The target, a class I SAM-dependent methyltransferase (possibly a single domain of it): MSQSQKNSAAPNEKLSFLESLARDVALVLKSLGGSAHQNVVIDCVAAMKRNRGEPVAPDLRNAVVEAFERYSQWFTRPFGEGSMRWALIAEPG

The starting binder, a nanobody numbered sequentially rather than by an antibody scheme: EVQLVESGGGLVQPGRSLTLSCAASGFTLNDDFLGWYRQAPGKQRELVAAILGTRLFYIDSVRGRFTISRDNAKNSIYLQMNSLRPEDTALYYCARIDIDEDDQEPLLYWGQGTQVTVSS

A model of the two together, with the target as the first chain:
């Protein structure tokens, strides 16, 4: 009956943040023809977020890579591990 | 000796237009990611418009007003800026990002920029 919700922000807010970021990443990939180098995606996402008045953390690169990896139902590395190119394989619902 | 040289900036009244040019030398433009960035005083440098092959990206605040284009014969990219606003005042840079499979050089080439000032 204990609830381990003492961490008011950590897991659920981070997961919600990553899903929101993954949706922006997917939108960028779609607009760029379905695939791109992650550095291109990072720049486009940062520009989108700044234009919407959202904060852009200094380590956005790591967050974008984590979003790519966590949402493997939407993204793939078409050239395998070690490649920095990512492709959209399904659109978020 | 690779260079990107921006030009075409100036002081203009709100509502007017400018065309920025970015001439490349030492390499041939191709289907890489090419972009215009801007940095206003006290703000971070931000991507404004980009071209990747035949695909275009714009931030929402310039969509419909700015047009990026590439002329491979002149080895140049352009930014046509219409309906300029004071908020567009910034130093504008062009940049190229290599899109090789394993390459991660985020901004290989970066000029001194060209100043656009829109006085209210």
């Amino acid at each position: 009956m204990s609830q381990s919700q003492k961490n008011s922000a950590a897991p659920n807010e981070k997961l919600s943040f990553l899903e929101s970021l993954a949706r922006d990443v997917a939108l960028v990939l779609k607009s760029l023809g379905g695939s791109a180098h992650q550095n291109v995606v990072i720049d486009c996402v940062a520009a989108m977020k700044r234009n919407r008045g959202e904060p852009v953390a200094p380590d956005l690169r790591n967050a974008v890579v984590e979003a790519f990896e966590r949402y493997s139902q939407w993204f793939t590395r078409p050239f395998g591990e070690g490649s920095m190119r990512w492709a959209l394989i399904a659109e978020p619902g | 000796e690779v260079q990107l040289v921006e030009s075409g900036g100036g002081l203009v009244q709100p509502g007017r237009s400018l065309t920025l040019s970015c001439a490349a030398s030492g390499f041939t433009l191709n289907d890489d990611f090419l972009g215009w960035y801007r940095q206003a005083p006290g703000k971070q440098r931000e991507l404004v418009a980009a071209i990747l092959g035949t695909r275009l990206f714009y931030i929402d605040s310039v969509r419909g007003r700015f047009t990026i284009s590439r002329d491979n014969a002149k080895n140049s990219i352009y930014l046509q800026m219409n309906s300029l606003r004071p908020e567009d005042t910034a130093l504008y840079y062009c940049a190229r990002i290599d899109i090789d499979e394993d390459d991660q050089e985020p901004l290989l080439y970066w000029g001194q920029g060209t100043q656009v000032t829109v006085s209210s």

The site centred on a helical stretch of the target, from Val40 to Asn51, where nonpolar side chains lay beside Asp43 and Arg50. The nanobody covered it with framework, CDR1 and CDR2 residues, while CDR3 reached toward the target loop containing Phe79 and Met84. All structures and binding effects described here were computed, not measured. Each round mutated the current lead, meaning the best binder design up to that point.

Round 1 combined Phe57→Glu in CDR2 with Asp103→Ser in CDR3. Phe57 had rested against target Cys44, Ala47 and Met48, while Asp103 had grazed target Met84. The variant was expected to be a much weaker binder and could not be placed reliably on the target. A charge in that nonpolar patch was a plausible cause, although the mutations were not separated.

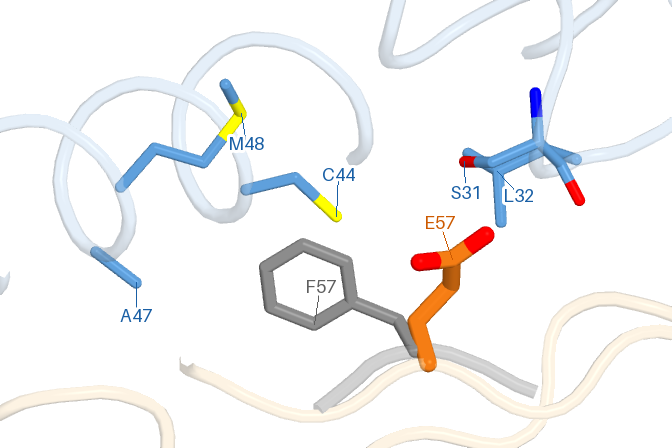
Phe57→Glu overlaid on the earlier pose near target Cys44, Ala47 and Met48, with the old side chain gray, the new one orange and target residues blue. Throughout, dashed lines are the polar contacts of just the one model drawn; the discussion ignores those that don't recur across predictions.

Round 2 made Glu101→Ser in CDR3, where the glutamate had leaned on target Phe79. Predicted binding was essentially unchanged, and the current lead stayed. Serine only brushed target His37, suggesting that the Phe79 contact had contributed little.

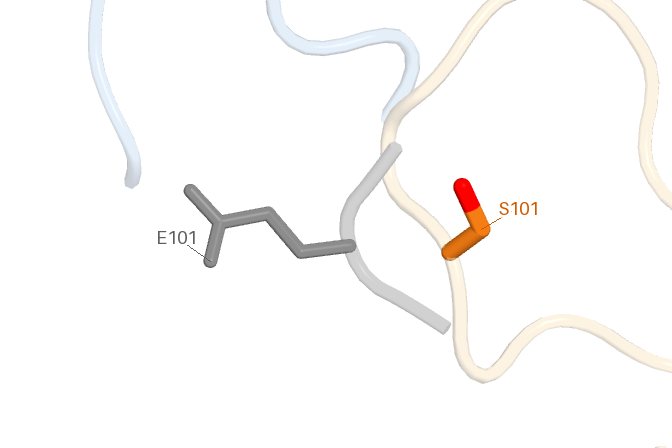
Glu101→Ser, with the old binder overlaid on the new pose and no target residue near enough to draw.

In round 3, Leu108→Tyr replaced a CDR3 residue with no stable target contact. This design was expected to be a much stronger binder and became the current lead. Tyr108 hydrogen-bonded to target Asp43, and binder Glu105 gained a salt bridge to target Arg61. Tyrosine probably supplied both the reach and the donor group that the Asp43 carboxylate could use.

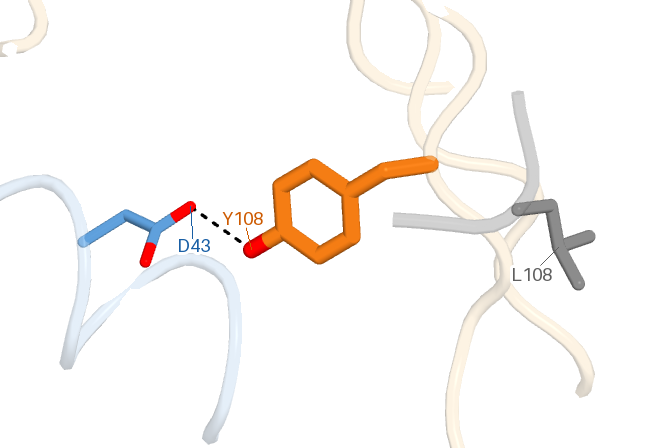
Leu108→Tyr beside target Asp43.

Round 4 paired Phe33→Asp in CDR1 with Phe57→Leu. The first ring had covered target Val40, the second target Cys44, Ala47 and Met48. A much weaker binder was predicted, with no dependable bound arrangement. Removing both rings presumably stripped away too much nonpolar packing.

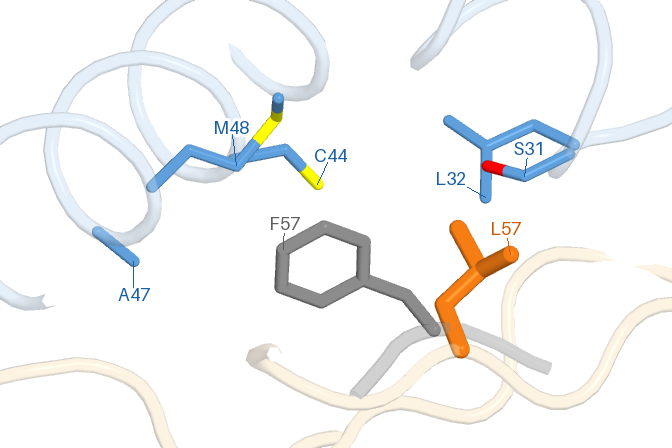
Phe57→Leu overlaid on the earlier pose near target Cys44, Ala47 and Met48.

Round 5 introduced Leu52→Ile and Ile59→Ala in CDR2. Leu52 had contacted target Leu32, and Ile59 target Ala47 and Asn51. The result was expected to bind much more weakly. Ile52 reached target Leu32 and Val40, and binder Tyr108 gained a hydrogen bond to target Asn39, but Ala59 scarcely met Ala47. Binder Arg55, Asp60 and Glu105 lost their respective contacts with target Gly33, Asn51 and Arg61. Shortening residue 59 may have loosened the fit, though neither mutation was tested alone.

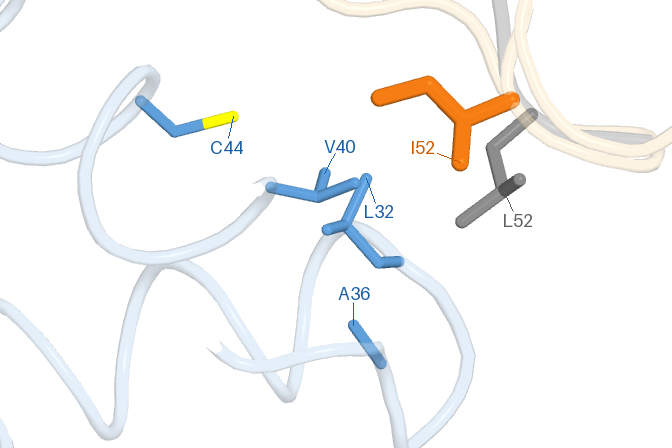
Leu52→Ile among target Leu32, Ala36, Val40 and Cys44.

Round 6 tested Asp103→Phe, at a position that had lightly touched target Gly82 and Met84. The variant was expected to be a comparable binder and was not retained. The ring lay against target Gly82 and Ser83, apparently for little net gain.

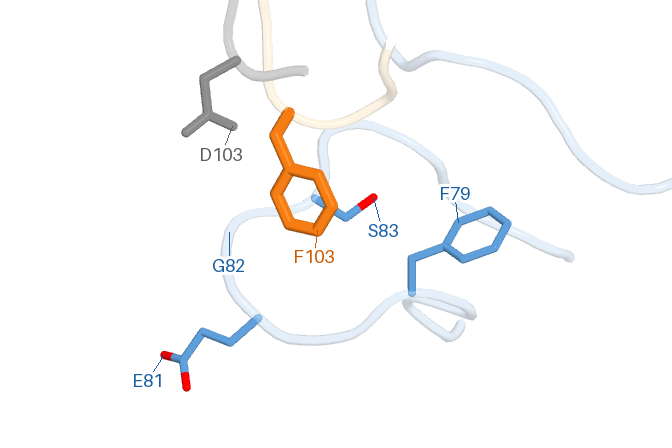
Asp103→Phe near target Phe79, Glu81, Gly82 and Ser83.

In round 7, Glu101→Asp shortened a side chain that had no persistent target contact in the current lead. A stronger binder was expected, and the mutation was carried forward. Asp101 merely skimmed target His37, but binder Asp102 gained a backbone-to-backbone hydrogen bond with target Met84, plus packing and a salt bridge with target Arg85. The benefit therefore seemed indirect, perhaps through a repositioning of CDR3.

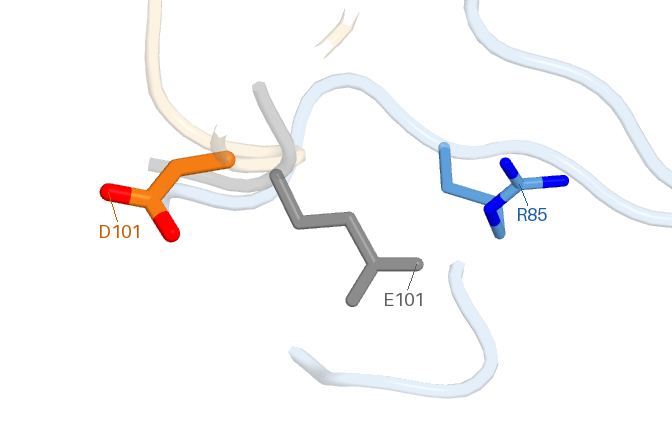
Glu101→Asp with target Arg85.

Round 8 made Leu52→Tyr at the contact with target Leu32. Modelled binding was neither stronger nor weaker, so leucine remained. Tyrosine kept that contact, reached target Ala36 and hydrogen-bonded to target Arg85. The position seemed to have room for a ring, but the added contacts brought no evident advantage.

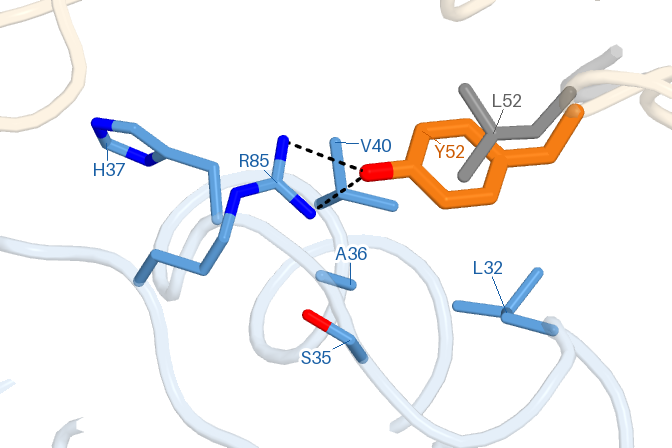
Leu52→Tyr near target Leu32, Ala36, Val40 and Arg85.

Round 9, Tyr108→Phe, altered the residue that both hydrogen-bonded to and lay against target Asp43. This variant was expected to be a far weaker binder. Phenylalanine made only glancing contact with Asp43. Because the two side chains differ only by a hydroxyl, the comparison pointed to the hydrogen bond as the main contribution of Tyr108.

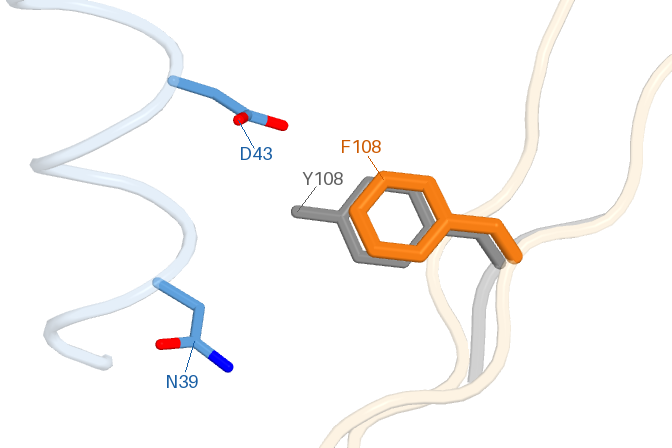
Tyr108→Phe beside target Asn39 and Asp43.

Round 10 examined Phe57→Leu alone, opposite target Cys44, Ala47 and Met48. Much weaker binding was predicted, and no reliable complex emerged. Hydrophobicity alone thus appeared insufficient, and this patch probably needed the broad, flat surface of the ring.

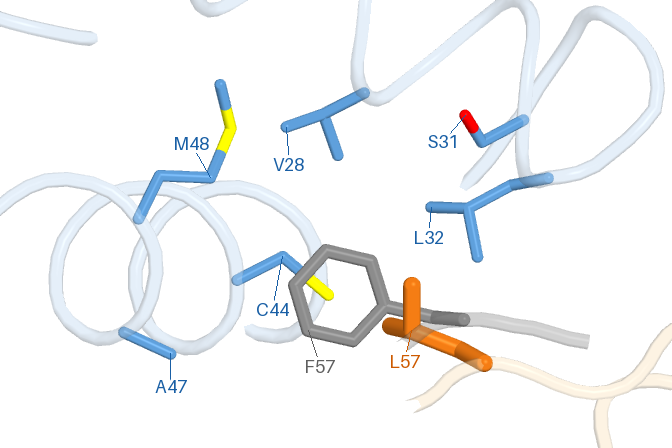
Phe57→Leu near target Leu32, Cys44, Ala47 and Met48.

In round 11, Arg55→Thr changed a CDR2 residue lying across target Leu32 and Gly33. The design was expected to be a weaker binder. Threonine retained only Leu32, probably because it was too short to span both. Binder Phe33 and Asp60 also lost their respective contacts with target Cys44 and Asn51, although binder Glu105 gained one with target Met84.

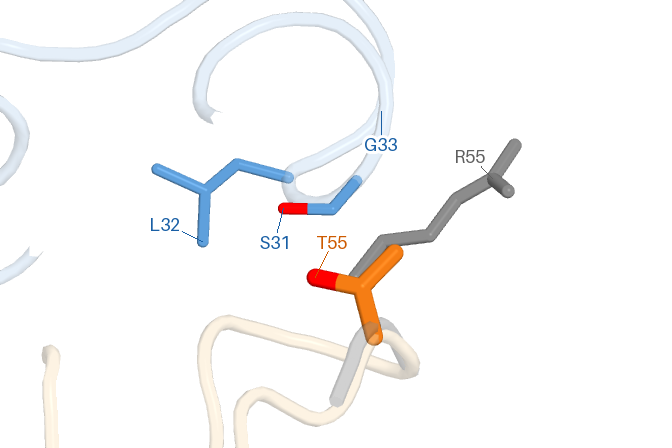
Arg55→Thr beside target Ser31, Leu32 and Gly33.

Round 12 combined Asp102→Glu with Tyr108→Asp. Asp102 had engaged target Met84 and Arg85, and Tyr108 target Asp43. The prediction was for a much weaker binder. Neither new residue held a target contact, binder Gln104 lost its bond to target His37, and binder Glu105 lost those to target Asn39 and Arg61. Repulsion between Asp108 and target Asp43 may have contributed, but the share of each mutation was unresolved.

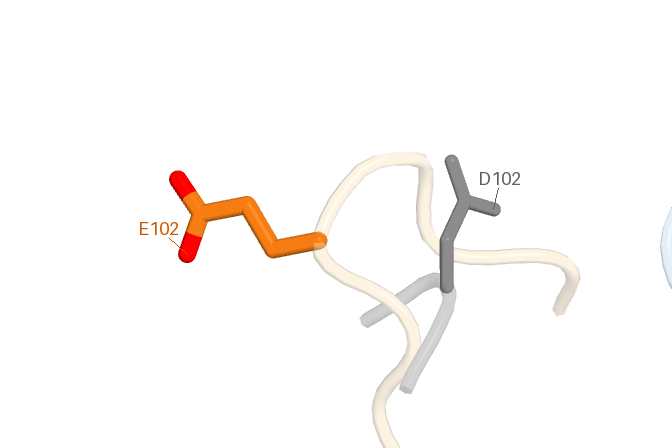
Asp102→Glu, with the old binder overlaid on the new pose and no target residue within drawing range.

Round 13 made Pro106→Asp in CDR3, where proline had nestled against target His37 and Asn39. Binding was expected to be far weaker. Aspartate touched and hydrogen-bonded to Asn39, but the His37 contact disappeared, as did the hold of binder Asp102 on target Met84 and Arg85. The rigidity of proline may have kept the loop in register.

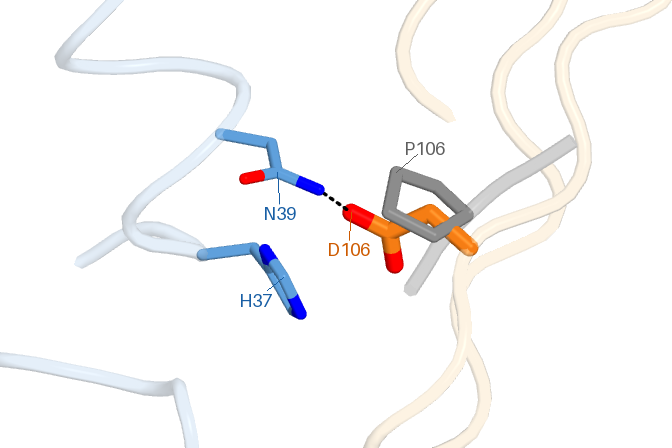
Pro106→Asp with target His37 and Asn39.

Round 14 joined Leu52→Lys to Glu105→Asp. Leu52 had touched target Leu32, while Glu105 had bonded to target Asn39 and Arg61. The pair was expected to give a weaker binder. Lys52 still met Leu32 and Asp105 kept the Arg61 salt bridge, but the Asn39 hydrogen bond was gone, along with the packing of binder Asp102 against target Arg85. Either the shorter acid or the new charge beside a nonpolar residue could have been responsible.

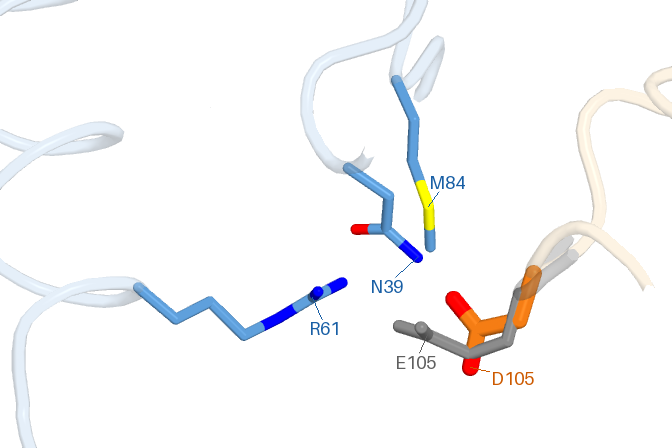
Glu105→Asp near target Asn39, Arg61 and Met84.

Round 15 tested Arg55→Lys at the contact with target Leu32 and Gly33. An equivalent binder was expected, and arginine was kept. Lysine preserved both contacts, suggesting that a long, basic side chain sufficed.

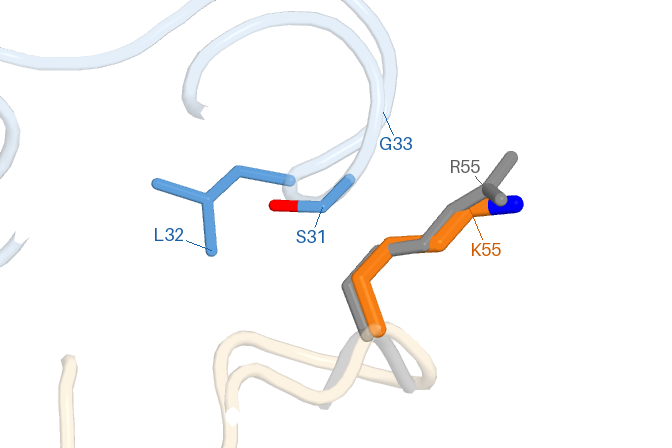
Arg55→Lys beside target Ser31, Leu32 and Gly33.

Round 16 paired Ile97→Val with Asp103→Phe in CDR3. Ile97 had only grazed target Asp43, and Asp103 target Gly82, Ser83 and Met84. This variant was expected to be a stronger binder and became the current lead. Val97 brushed target Val40, Phe103 settled against target Phe79, Gly82 and Ser83, and binder Glu105 gained contact with target Met84. Fuller coverage of that loop may have helped. However, Asp103→Phe had been neutral in round 6, so the gain could have depended on Val97, on the intervening Asp101, or on both.

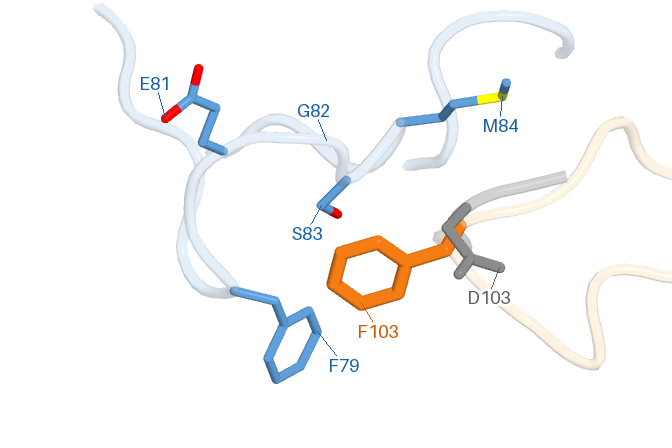
Asp103→Phe near target Phe79, Gly82, Ser83 and Met84.

The best design overall carried Ile97→Val, Glu101→Asp, Asp103→Phe and Leu108→Tyr, and was expected to be a much stronger binder than the starting nanobody.

Its sequence was: EVQLVESGGGLVQPGRSLTLSCAASGFTLNDDFLGWYRQAPGKQRELVAAILGTRLFYIDSVRGRFTISRDNAKNSIYLQMNSLRPEDTALYYCARVDIDDDFQEPLYYWGQGTQVTVSS

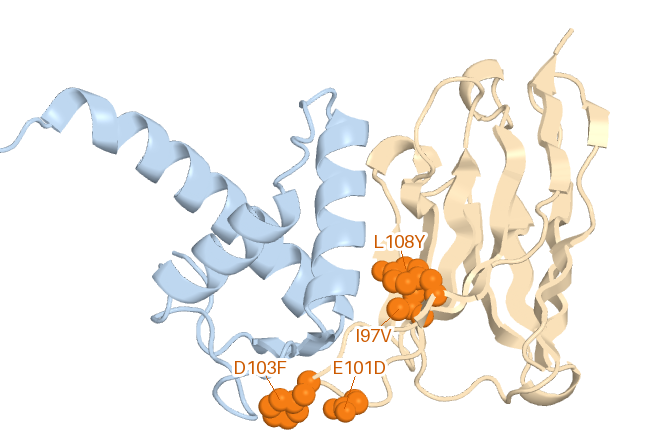
The whole final complex, with the target pale blue, the binder pale orange and side chains differing from the start as orange spheres.

Taken together, the predictions favored two binder anchors on the target helix: phenylalanine at 57 over target Cys44, Ala47 and Met48, and tyrosine at 108 offering its hydroxyl to target Asp43. A long, basic residue suited binder position 55, and position 52 tolerated leucine or tyrosine. Bulky nonpolar residues at 33 and 59 also appeared useful, although that evidence came only from paired mutations.

In CDR3, the predictions favored Asp101 and Pro106, with Asp102 facing target Met84 and Arg85 and Glu105 spanning target Asn39 and Arg61. Val97 and Phe103 were favored as a pair in that setting. The changes to avoid were replacing the ring at 57, removing the hydroxyl at 108, cutting residue 55 down to threonine and exchanging the proline at 106 for an acid.